How does a binder cover an oily patch that is interspersed with charges? This site, on a DUF7344 domain-containing protein from Natrinema, sets hydrophobic helical surfaces among arginines and acidic residues, so a partner must match both shape and charge. All structures and binding effects here are computed, not measured.

The target: MTDQDGAESEDPAPIDSSFTALSDPSRRSLCRYAMRTETERVSSEELVDYVVERAPEPVAADADRQTIALELHHVHLPKLANAGLIEYDRQNDVVHVDRATIADRLERARDTISDLQDA

The starting minibinder, 92 residues long: MRRRRRDDDELPELLIEIFKVFKSLFKSLKKLYINYELFKKYYREFDDFIDENFGDDDDEFDDNFDDDDTLQKLIRFLRKLFRVIIEIRRRR

Predicted starting complex, target first:
Amino acid sequence: MTDQDGAESEDPAPIDSSFTALSDPSRRSLCRYAMRTETERVSSEELVDYVVERAPEPVAADADRQTIALELHHVHLPKLANAGLIEYDRQNDVVHVDRATIADRLERARDTISDLQDA
Amino acid sequence: MRRRRRDDDELPELLIEIFKVFKSLFKSLKKLYINYELFKKYYREFDDFIDENFGDDDDEFDDNFDDDDTLQKLIRFLRKLFRVIIEIRRRR
């Protein structure tokens, strides 16, 4: 069980965290992939397979695959989870990406810009 | 063969909508606000991005954000934009 988002301030952080999380092409691709499934749930192993499959160079060794898996678990999944765009159940190895959460965060970002026009 | 492009592209479409609202705001700011210090820090980047990807400010907002390189630039831009916007709101 991971901590919630205890590192950031609660009000302005969700929008900034969302764009920071989505600023990486790999994290965007992971979100798109997971959003295409019927359940919006994937295993971390499926995500590693997906990254390996899309690598610009063929992954030649098991060590390279392990490096991708470590990066997923220690960099990408934590950044997505900290932004609130995924939930990761480590006990069952399920990553859940919620389309509605992503849409809500981006809609709030749109509203933030619109507030400046009204001011 | 039947395809639902919007389902496959939901993330880019949402990002494009955010940019459309910003472009309208930016056009207004260019006319009215010339000396806001935080906005001036990023003004050249915003202006260059709009000029490079769109010719006219008014109405050519359309749908040429299909490739991943352009989407990456858009997200980078939106990230910088939101940092500026959050700072402006904090100072009010």

Every change is made to the binder, which meets the target mainly through its first and fourth helices. Each design is compared with the parent sequence, the best one so far.

Binder Pro12, in the first helix, grazes the target's Arg32, and Leu71, in the fourth, grazes target Arg28 and Arg32. Is P12A with L71Y something I'd regret ordering?

Probably; predicted binding gets worse. No reliable pose emerges, so the contacts cannot tell us which change is responsible.

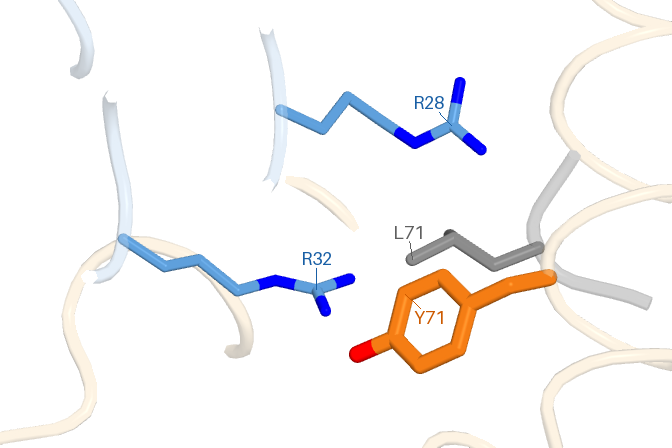
L71Y overlaid on the parent's pose near target Arg28 and Arg32, with the old side chain gray, the new one orange and target residues blue. Only one of the repeated predictions is pictured each time, with dashes for its possible hydrogen bonds; the discussion ignores those that don't recur across predictions.

Binder Leu32, in the first helix, has no lasting target contact, while Leu78, in the fourth, rests on the target's Phe19. What do L32K and L78M do to affinity?

They raise it in the prediction, and this design becomes the parent sequence. Lys32 also makes no lasting contact, and Met78 keeps Phe19, perhaps fitting the ring better through its flexibility. Binder Phe82 gains target Pro12, while binder Ile85 loses target Leu116. Neither change can be credited alone.

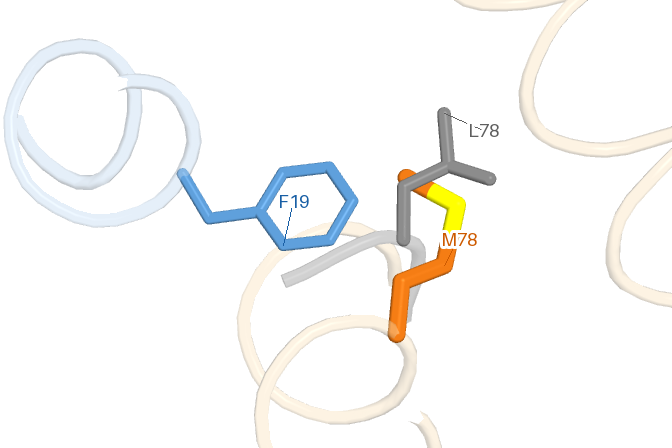
L78M beside target Phe19.

Binder Leu11 nestles among the target's Arg28, Arg32 and Met35, and binder Gln72 lies against Arg28. Does the L11Y and Q72K version improve on the parent sequence?

No, predicted binding declines sharply, with no dependable pose. Tyrosine may fit the leucine's niche poorly, and lysine could be repelled by Arg28.

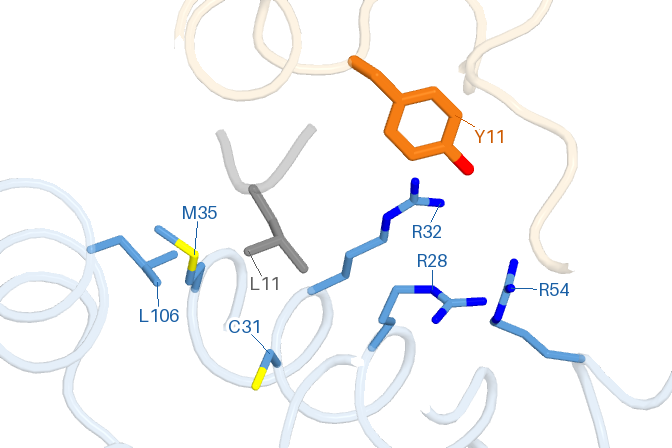
L11Y overlaid on the parent's pose near target Arg28, Arg32 and Met35.

The binder's loop residue Arg6 makes no regular contact. Its Arg79 forms a salt bridge with target Asp16, touches Phe19 and hydrogen-bonds to Thr20. Would I regret ordering R6N with R79V?

Probably; modelled binding is weaker. Asn6 stays unengaged, and Val79 keeps only Phe19. Losing the arginine's polar links is a likely cost, since valine can replace neither.

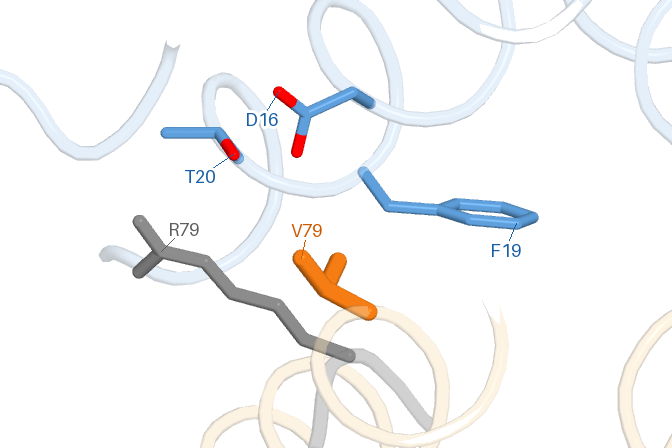
R79V with target Asp16, Phe19 and Thr20.

In the binder's first helix, Ile18 sits against target Phe19, Leu106 and Arg110, and Leu25 against target Leu116 and Gln117. How do I18E and L25Y affect affinity?

They lower it greatly in the model, and the pose shifts. Tyr25 adds target Ile113. Glu18 pairs with Arg110, but puts a charge against hydrophobic residues and near the target's like-charged Glu107, which may outweigh the salt bridge.

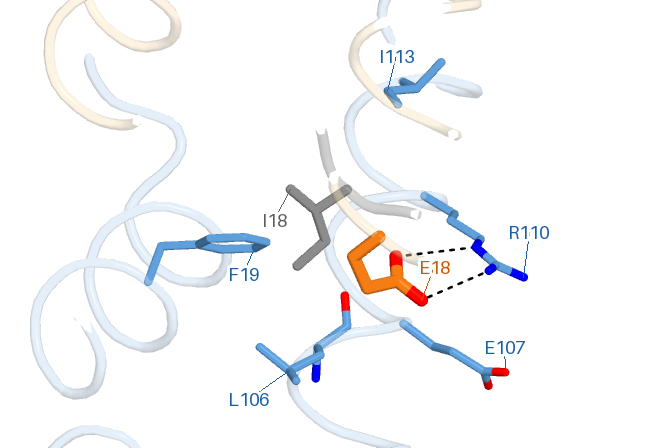
I18E among target Phe19, Leu106, Glu107 and Arg110.

Binder Leu25 covers target Leu116 and Gln117, and binder Met78 meets target Phe19. Compared with the parent sequence, does L25N with M78W bind better?

No, computed binding falls steeply, and the placement is uncertain. Asparagine offers less hydrophobic surface, and tryptophan may be too bulky beside Phe19.

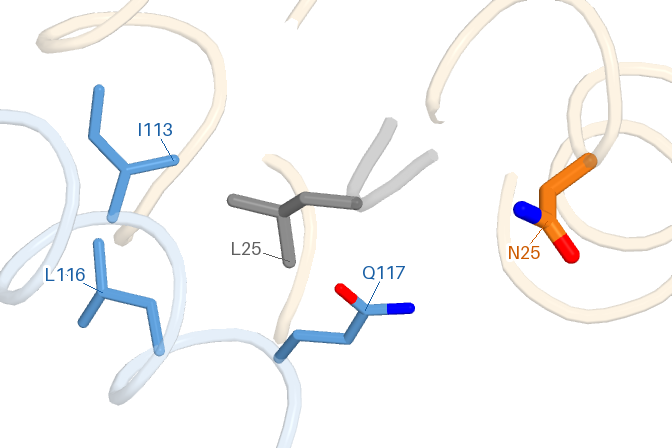
L25N overlaid on the parent's pose near target Ile113, Leu116 and Gln117.

The binder's loop residue Asp8 brushes target Arg36, and its first-helix Glu17 brushes target Arg110. Are D8Q and E17W changes I'd regret?

Very likely; predicted binding is far worse, and no trustworthy pose appears. Each removes a negative charge near an arginine, though such light contacts hardly explain so large a drop.

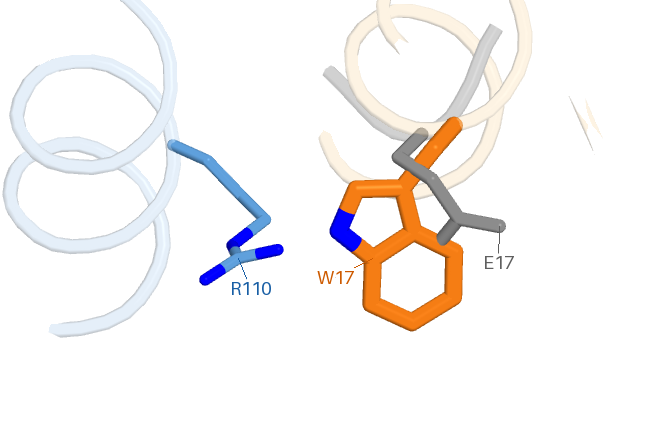
E17W overlaid on the parent's pose near target Arg110.

Binder Glu10 touches target Met35 and forms a salt bridge with Arg99, while binder Leu71 now leans on target Arg28. What does E10D with L71Y do to affinity?

It lowers predicted affinity sharply, leaving the pose unresolved. Aspartate keeps the charge but has less reach. Both designs containing Tyr71 fare poorly, which casts suspicion on the ring without isolating it.

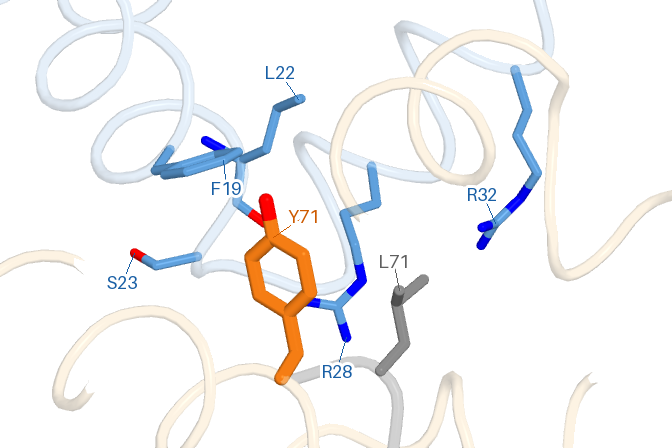
L71Y near target Leu22, Ser23, Arg28 and Arg32.

Binder Glu10 still engages target Met35 and Arg99, and binder Pro12 rests on target Arg32. Is binding improved in the E10R and P12V version?

No, predicted binding is on a par, and the parent sequence stays. Arg10 keeps Met35 and pairs with target Glu107 instead, while Val12 only skims Arg32. With both charges available nearby, one salt bridge apparently stands in for another.

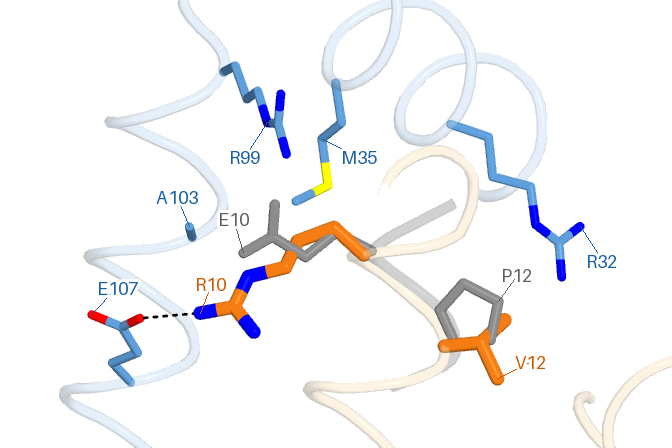
E10R and P12V with target Arg32, Met35, Arg99 and Glu107.

Binder Glu17 lightly touches target Arg110, and Phe82, in the binder's fourth helix, contacts target Pro12, Ile15, Phe19 and Ile113. Would I regret ordering E17I with F82Y?

Probably; binding is expected to weaken. Ile17 has no lasting contact, and Tyr82 trades Ile113 for target Ala109 and Thr112. The pose shifts, and binder Ile18 loses Phe19 and Arg110. The added hydroxyl may sit awkwardly in this oily spot.

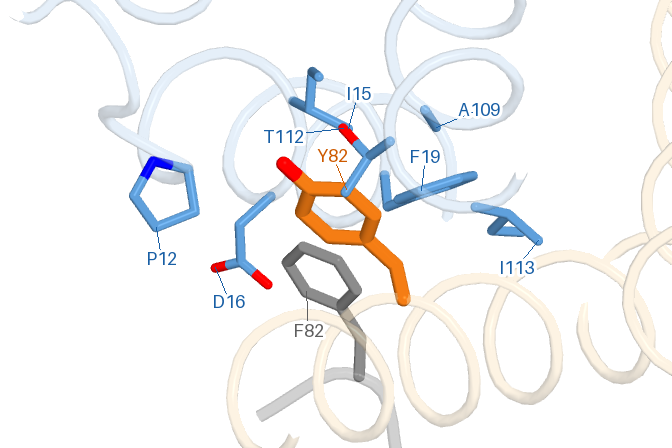
F82Y among target Pro12, Ile15, Phe19, Ala109, Thr112 and Ile113.

The binder's loop residue Asp9 forms a salt bridge with target Arg32, and its Ile18 covers target Phe19, Leu106 and Arg110. What happens to affinity with D9P and I18R?

It drops heavily in the prediction, with no convincing pose. Proline cannot keep the salt bridge, and Arg18 would bring positive charge toward Arg110. Both charges tried at position 18 accompany large losses, suggesting it needs a hydrophobic residue.

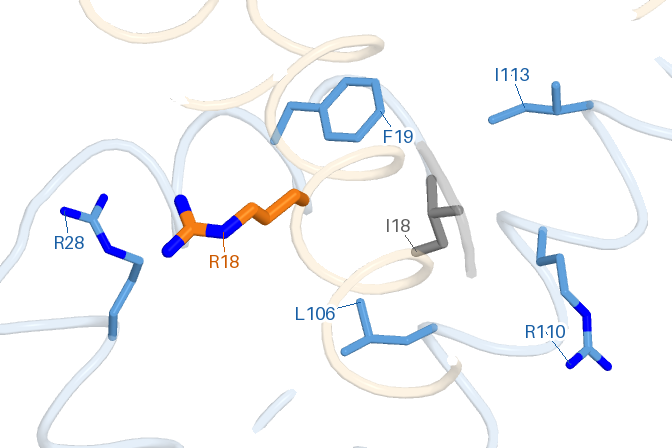
I18R overlaid on the parent's pose near target Phe19, Leu106 and Arg110.

Binder Val21 presses against target Arg110, Ile113 and Ser114, and binder Gln72 against target Arg28. Does V21A with Q72T bind better than the parent sequence?

Yes, predicted binding improves, and both changes carry forward. Ala21 touches the same residues only lightly, Thr72 hydrogen-bonds to Arg28, and binder Lys32 bonds to the backbone of target Ala119, although binder Phe82 loses Ile113. The new hydrogen bonds or reduced crowding could explain the gain.

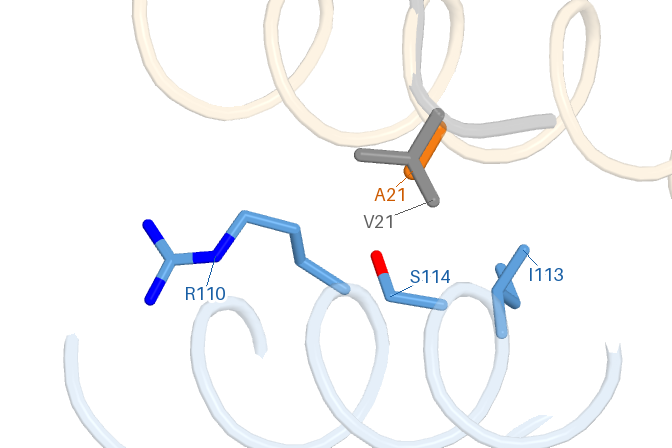
V21A facing target Arg110, Ile113 and Ser114.

Binder Asp8 just reaches target Arg36, and binder Met78 lies on target Phe19. Is D8Y with M78F an order I'd regret?

Probably; computed binding gets worse. Tyr8 settles against Arg36 and Phe78 keeps Phe19, but binder Asp9 loses its salt bridge to target Arg32. That loss may matter, as may a rigid ring at position 78.

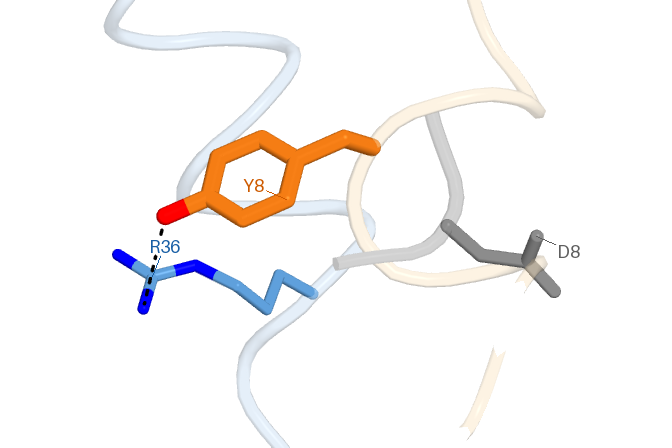
D8Y beside target Arg36.

Binder Leu11 contacts target Arg28, Arg32 and Met35, while fourth-helix Ile75 contacts target Phe19, Leu22 and Ser23. What do L11V and I75L do to affinity?

They lower it substantially in the model. Val11 keeps Met35 and finds target Leu106 but leaves both arginines, and Leu75 trades Phe19 for Arg28. Binder Asp9 and Glu10 lose their salt bridges. Side-chain shape seems to matter here, beyond hydrophobicity.

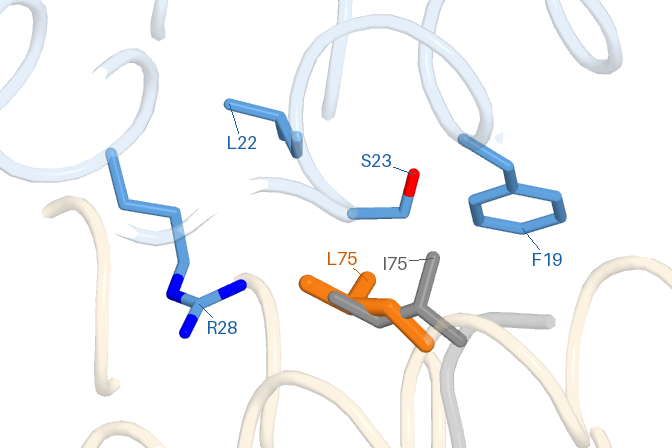
I75L with target Phe19, Leu22, Ser23 and Arg28.

Binder Leu11 remains among target Arg28, Arg32 and Met35, and binder Ala21 skims target Arg110, Ile113 and Ser114. Does L11M with A21E improve on the parent sequence?

No, predicted binding declines greatly. Met11 keeps Arg32 and reaches target Ile102 but loses Arg28 and Met35. Glu21 pairs with Arg110, while binder Glu17 loses a salt bridge to that same arginine and binder Ile18 leaves Phe19. The new pairing may merely replace an old one while the packing suffers.

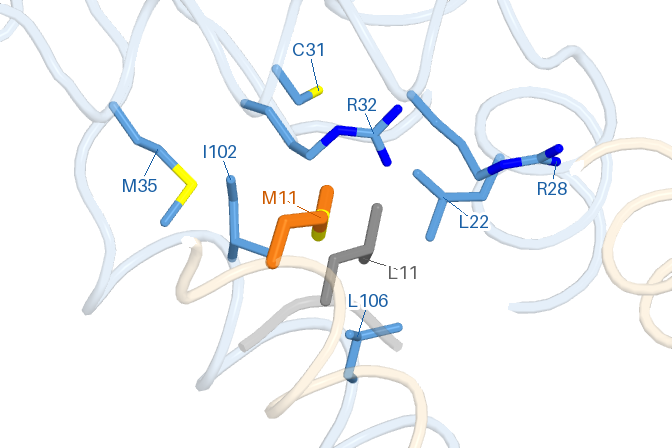
L11M near target Arg28, Arg32, Met35 and Ile102.

Binder Phe22 rests on target Ile113, and Tyr42, in the binder's second helix, has no regular target contact. Would I regret ordering F22L with Y42Q?

No, it improves predicted binding, and both changes are kept. Leu22 touches target Phe19 as well as Ile113, while Gln42 makes no lasting contact. Binder Phe82 regains Ile113 and binder Asp68 pairs with target Arg32, though Lys32 loses its hydrogen bond. The smaller leucine may let the helices seat better, but its effect is not isolated.

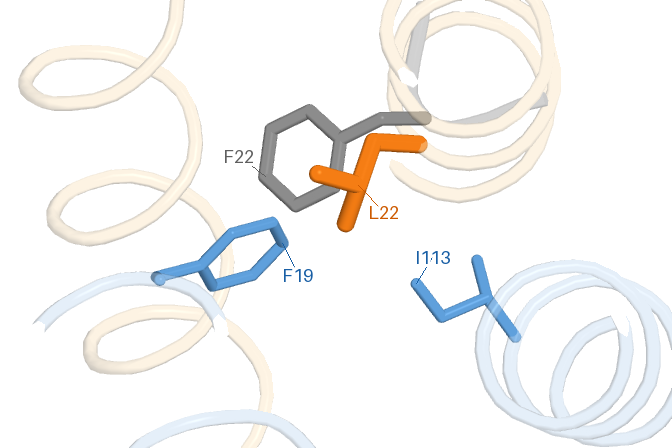
F22L with target Phe19 and Ile113.

The best design overall carries V21A, F22L, L32K, Y42Q, Q72T and L78M. It is predicted to bind far better than the start, with a confidently modelled interface.

Its sequence: MRRRRRDDDELPELLIEIFKALKSLFKSLKKKYINYELFKKQYREFDDFIDENFGDDDDEFDDNFDDDDTLTKLIRFMRKLFRVIIEIRRRR

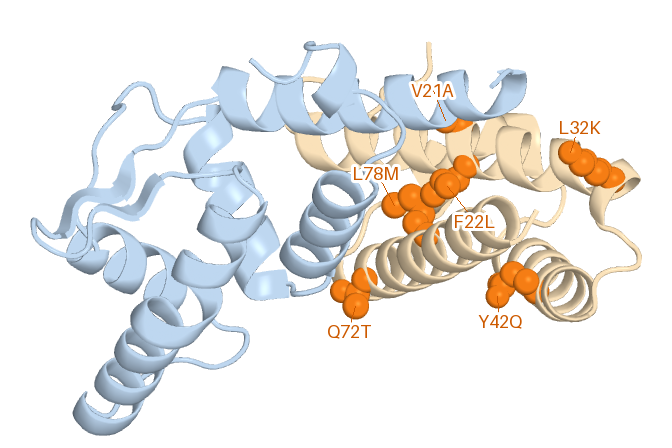
The final complex, with the target pale blue, the binder pale orange and side chains that differ from the start as orange spheres.

So what does this target want? The predictions favor hydrophobic cover for its Phe19 and Ile113, supplied by binder Ile18, Leu22, Leu25, Ile75, Met78 and Phe82, with a small Ala21 alongside. Binder Leu14 covers target Leu106, and binder position 11 appears to suit leucine best, among target Arg28, Arg32 and Met35.

Around that core, they favor polar partners: binder Asp68 and Thr72 for target Arg28, binder Arg79 for target Thr20, and binder Arg83 for target Asp16. Binder position 10 seems to accept a long side chain of either charge.

Since the changes come in pairs, the warnings are inferences. The predictions disfavor charge at binder position 18, aromatic rings at 11, 71 and 78, tyrosine at 82, and new salt bridges gained at the expense of hydrophobic packing.